The starting design is an 83-residue minibinder that lays its first two helices across a sheet of its target, a minor tail protein from Streptomycetaceae. Its third helix stays clear of the interface.

Target: MDRLPAALQPIRDREQALPREASIYHESPVRHTITFAWDAPDGVDDGLAVIVSSGALPVPAVGGHVAVHDHDVRVVAVRTSYTRSDDEGVPLLFTRVTVAAPE

Starting design: SYIEEVVKEALDYALAVAKLTSRAMKDGEDPEYVSELIVLIDKLVSKSVKLKKMVKNGASDEEIDELIEKIEEAMEKAKEFLQ

Binder helix 1 rests on target V50, F94 and R96 and reaches the strand around R79. Helix 2 covers target V52, T83, L92 and F94, with salt bridges to R14, R31 and D86. All structures and binding effects here are computed estimates that only experiments could confirm. Each variant is built on and compared with the template, meaning the best design so far, and every change is in the binder.

The first variant combines M25N, K26W and I38L. M25 lies against target R79, T80, S81 and F94, K26 against target R96, and I38 against target T83, L92 and F94. The variant ranks far worse, and no reliable binding pose emerges. Replacing a long, nonpolar methionine with a short amide may remove important packing, but any of the three changes could be responsible.

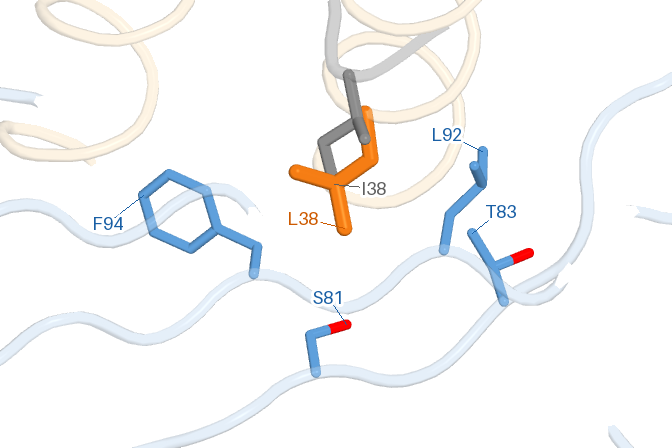
I38L beside target S81, T83, L92 and F94, with the old side chain in gray, the new one in orange and target residues in blue. Throughout, dashed lines are the polar contacts of just the one model drawn; the text goes by what most predictions agree on, which may be fewer bonds.

Next come K26Y, V39K and K43H. K26 leans on target R96, while V39 and K43 both touch target D86, the lysine through a salt bridge. Together these changes are predicted to be harmless but no gain, so the template stays. Y26 spreads over target D39, V44 and R96. H43 loses contact while K39 takes over the bridge to D86, so one lysine may simply be standing in for another.

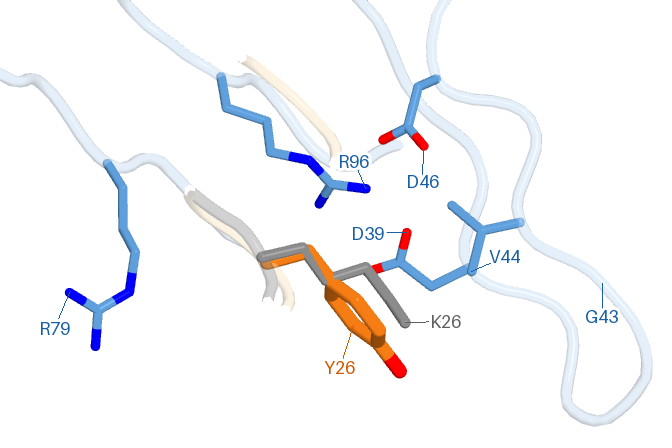
K26Y with target D39, V44, D46 and R96.

V34M lengthens a helix 2 residue that only grazes target S81. It ranks about level with the template and is not kept. The methionine finds no lasting partner, which suggests that extra length here has little to grip.

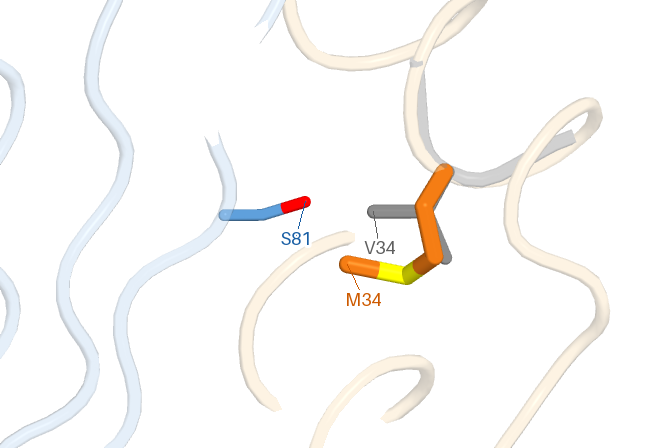
V34M next to target S81.

L15V shortens a side chain resting on target V50, and E73A alters a helix 3 position with no steady target contact. This pair outperforms the template in silico, and both changes are carried forward. V15 now only brushes V50 and A73 remains off the interface, so the contacts do not explain the gain.

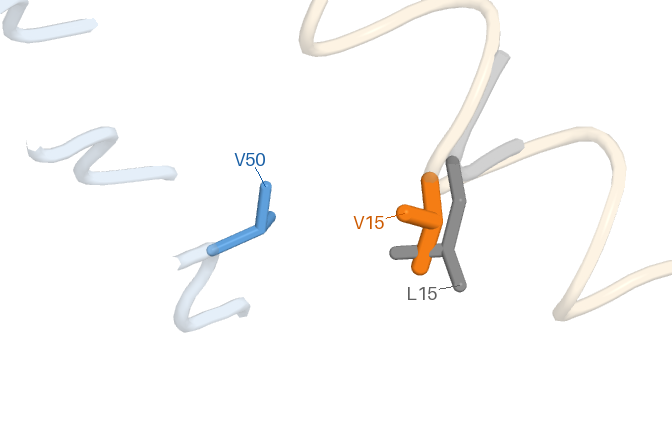
L15V next to target V50.

V39I and K43T change the two residues touching target D86, including the lysine that pairs with its charge. The variant scores roughly even, leaving the template as it is. I39 still meets D86, but T43 makes no stable contact. With no replacement lysine this time, that salt bridge looks dispensable.

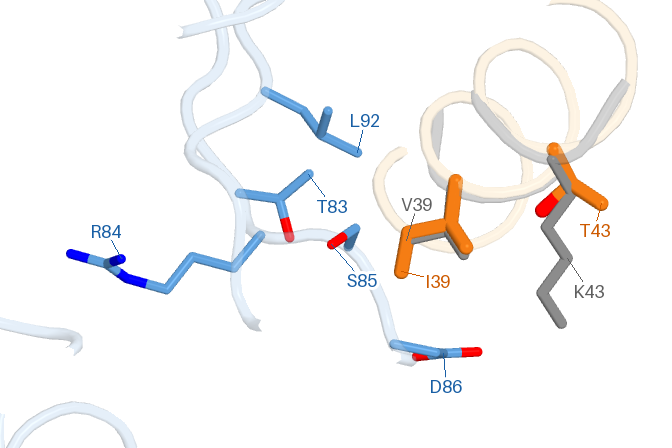
V39I and K43T near target R84, S85 and D86.

T21L is paired with V39Q, where T21 sits on target F94 and V39 on target D86. The combination is predicted to impair binding, and the binder cannot be placed with confidence. A larger leucine might crowd F94, though this variant cannot separate the two changes.

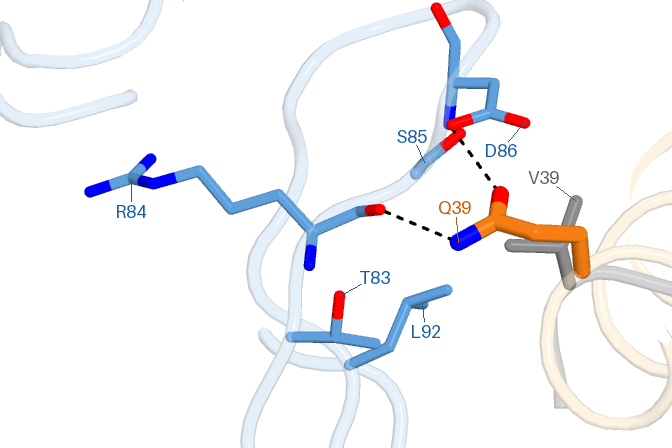
V39Q near target R84, S85 and D86.

K26W and V34H put rings in place of the lysine on target R96 and the valine at the edge of target S81. The result underperforms in silico. W26 keeps the R96 contact and hydrogen-bonds to target D39, while H34 only skims target R79 and S81. These contacts offer no clear reason for the drop.

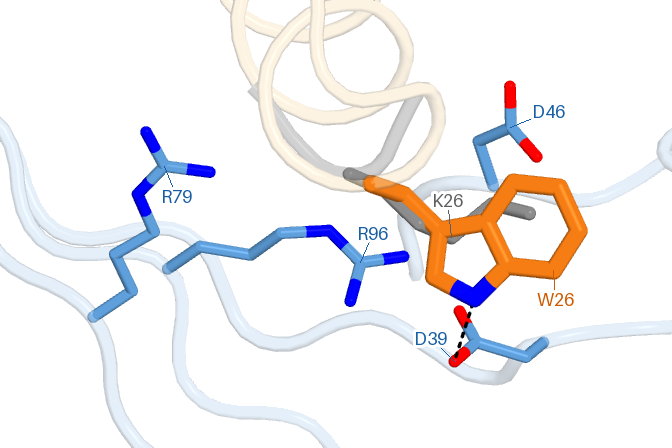
K26W with target D39, D46, R79 and R96.

K26Q removes the charge beside target R96, and I38L moves the branch point of the side chain covering target T83, L92 and F94. This variant ranks worse and yields no dependable pose. Both variants containing I38L have now behaved this way, which casts suspicion on leucine, but both also change K26.

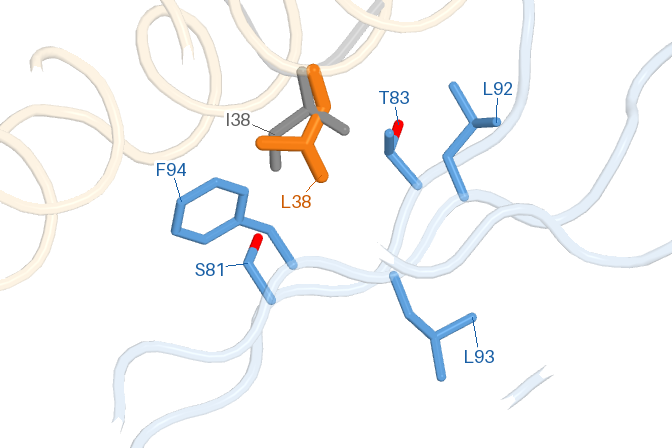
I38L among target T83, L92, L93 and F94.

I41H, made alone, replaces a helix 2 isoleucine that lies against target F94. It is predicted to improve binding and joins the template. The histidine keeps the F94 contact and also packs against and hydrogen-bonds to target T33. The likely advantage is that this spot borders both an aromatic ring and a hydroxyl, and histidine can serve both.

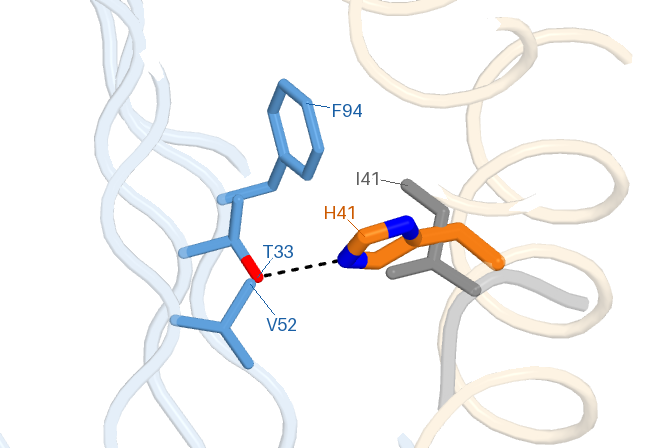
I41H with target T33, V52 and F94.

A18H and R23K follow. In the template, A18 nestles against target V50 and F94, and R23 hydrogen-bonds to the backbone of target G43. The pair scores below the template. H18 gains a hydrogen bond to target T35, but binder S22 loses its own bond to that threonine, and K23 hardly reaches G43. One new bond at the price of two existing ones may be a poor trade.

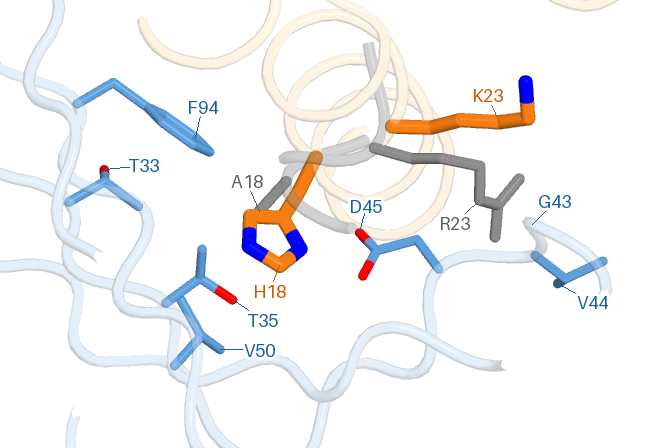
A18H and R23K with target T35, G43, V50 and F94.

I38V trims one carbon from the residue over target T83, L92 and F94. Its predicted effect is neutral, and I38 stays. Valine holds all three contacts, perhaps because it branches close to the backbone just as isoleucine does.

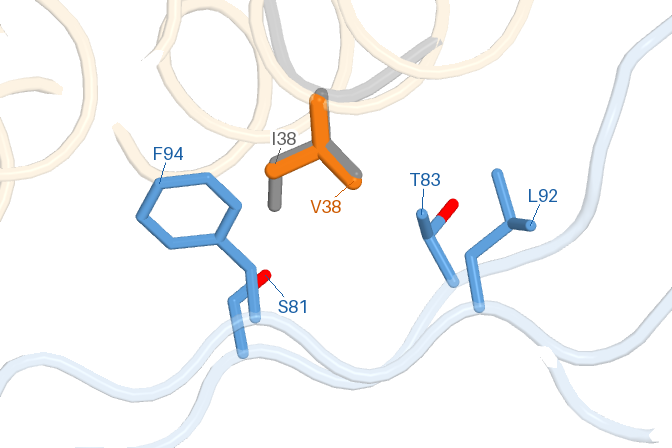
I38V with target T83, L92 and F94.

D42I swaps out an aspartate that forms a salt bridge with target R31 and rests on target L92. The change is predicted to be harmful. Isoleucine touches both residues but cannot pair with the arginine's charge, and a second bridge, from binder K47 to target D87, disappears too. Nonpolar contact seems an inadequate substitute.

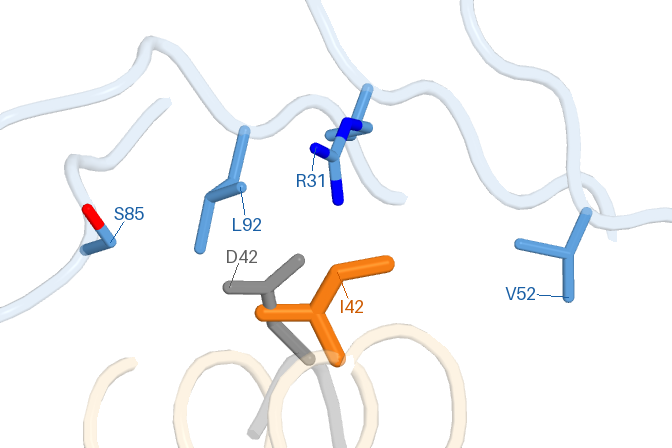
D42I with target R31, V52, S85 and L92.

M25R, V45I and K47F arrive together. M25 spans target R79, T80, S81 and F94, V45 touches target V52, and K47 pairs with target D87. The variant scores far below the template, with no trustworthy pose. An arginine near target R79 and R96 could be repelled, and phenylalanine cannot keep the D87 bridge, but neither effect is isolated.

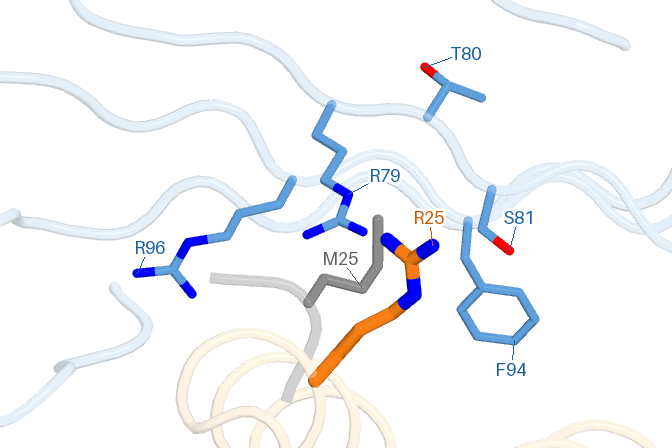
M25R with target R79, T80, S81, F94 and R96.

D42W puts a much larger residue where aspartate meets target R31 and L92. It ranks worse. Tryptophan reaches widely, touching target R31, H32, V52, S53 and L92 and hydrogen-bonding to T33. However, the bridges to target R31 and D87 are both gone, and binder H41 loses contact with target F94. The added surface apparently does not repay those losses.

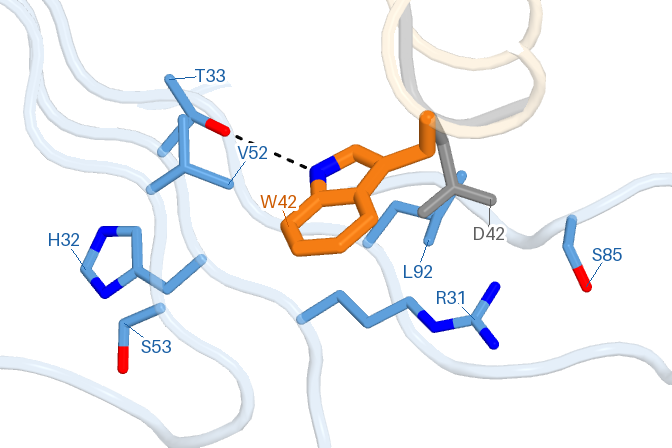
D42W with target R31, H32, T33, V52, S53 and L92.

V39Q returns on its own, again replacing the valine against target D86. It outperforms the template in silico and is adopted. Glutamine lies along target S85 and D86 and hydrogen-bonds to the backbone of R84 and D86, so its amide probably satisfies polar groups that valine cannot. This points to T21L as the trouble in the earlier pairing, although the template has since gained H41.

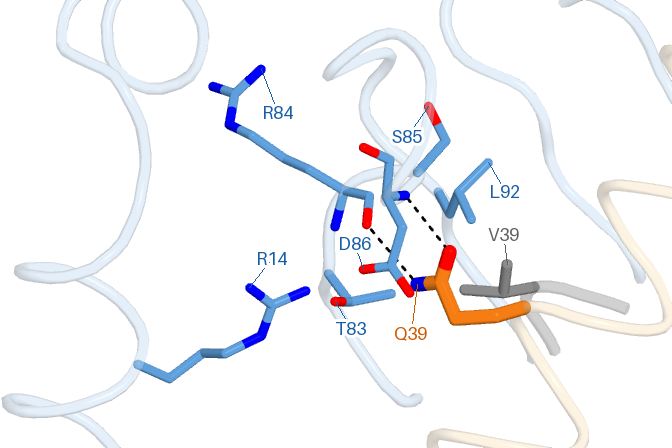
V39Q with target R84, S85 and D86.

D42L changes the aspartate that still bridges to target R31 and touches L92, and now also sits near the like charge of target E88. This variant underperforms in silico by a wide margin. Leucine contacts target R31, S85 and L92, but the R31 and D87 bridges vanish once more. All three uncharged replacements share that pattern, suggesting that the aspartate's pairing outweighs any repulsion from E88.

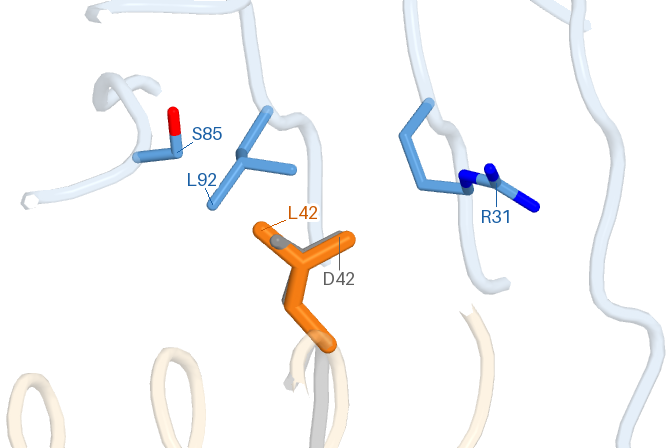
D42L with target R31, S85 and L92.

A18N, K19S and I38M alter both interface helices. At this point A18 touches target V50 and F94, K19 touches target G47 and V50, and I38 touches target F94. The set is predicted to impair binding severely. M38 reaches target S81, T83 and F94, but N18 and S19 give up the packing their predecessors had. Like H18, N18 bonds to target T35 while binder S22 loses that bond, hinting that polar side chains at 18 compete with the serine.

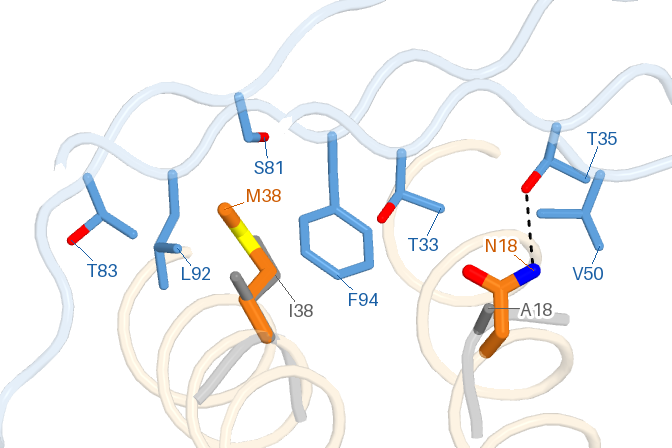
I38M and A18N with target T35, V50, S81, T83 and F94.

H41L replaces the histidine that contacts target F94 and hydrogen-bonds to target T33. It ranks far worse. Leucine still touches both residues but cannot make the hydrogen bond. Since histidine also scores above isoleucine here, its polar ring probably supplies something that plain hydrophobic bulk lacks.

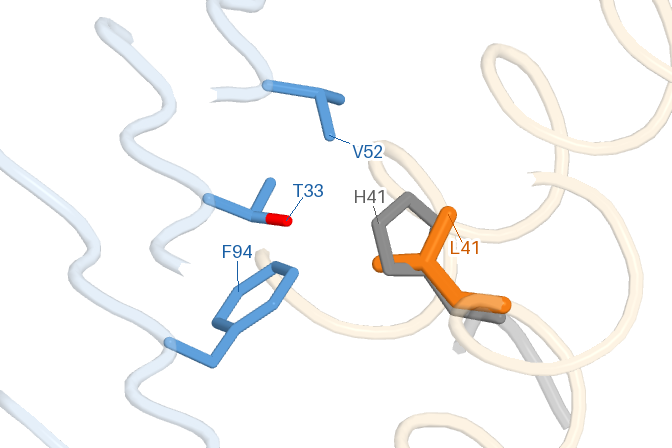
H41L with target T33, V52 and F94.

V15K, R23F and K77R change three peripheral positions. V15 grazes target V50, R23 now only skims target G43, D45 and R96, and K77 has no steady target contact. The variant scores above the template, and all three changes are kept. F23 settles against target D45 and binder M25 gains contact with target R96, while K15 remains marginal and R77 stays off the interface. Firmer packing along helix 1 may explain the gain, but no single change can be credited.

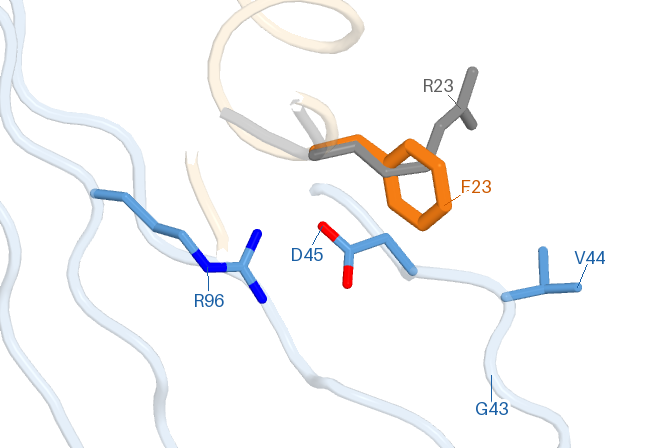
R23F with target G43, V44, D45 and R96.

That variant is the best overall. It ranks far better than the start, has a confidently predicted interface, and carries L15K (by way of valine), R23F, V39Q, I41H, E73A and K77R.

Final design: SYIEEVVKEALDYAKAVAKLTSFAMKDGEDPEYVSELIQLHDKLVSKSVKLKKMVKNGASDEEIDELIEKIEAAMERAKEFLQ

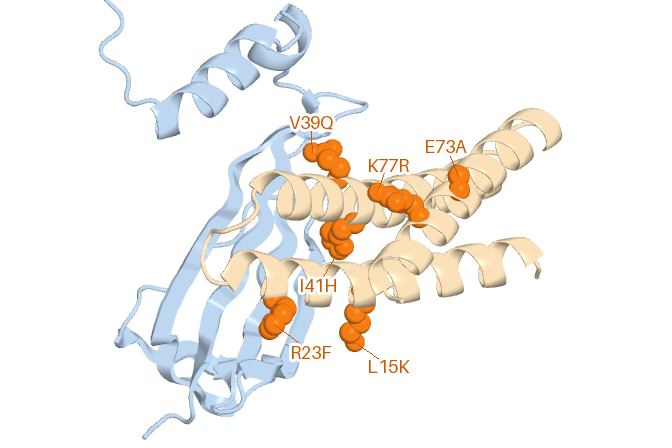
The final complex, with the target in pale blue, the binder in pale orange and side chains that differ from the start as orange spheres.

For this target, the predictions favor a packed center around F94 with well-matched polar groups at its edges. Binder A18, T21, M25, I38 and H41 surround that ring, while V45 covers target V52. The clearest preferences, each backed by single changes, are histidine at 41 for target T33, glutamine at 39 for the backbone of target R84 and D86, and aspartate at 42 for target R31. Position 38 accepts isoleucine or valine. The final model also pairs binder S22 with target T35 and R96, K26 with target D39, and K47 with target D87, though none of these binder residues is tested alone.

The predictions argue against hydrophobic replacements at 41 and 42, even ones that touch more of the target. With less certainty, because the changes come in groups, they also discourage larger polar residues at 18, leucine at 21 or 38, and asparagine or arginine in place of M25.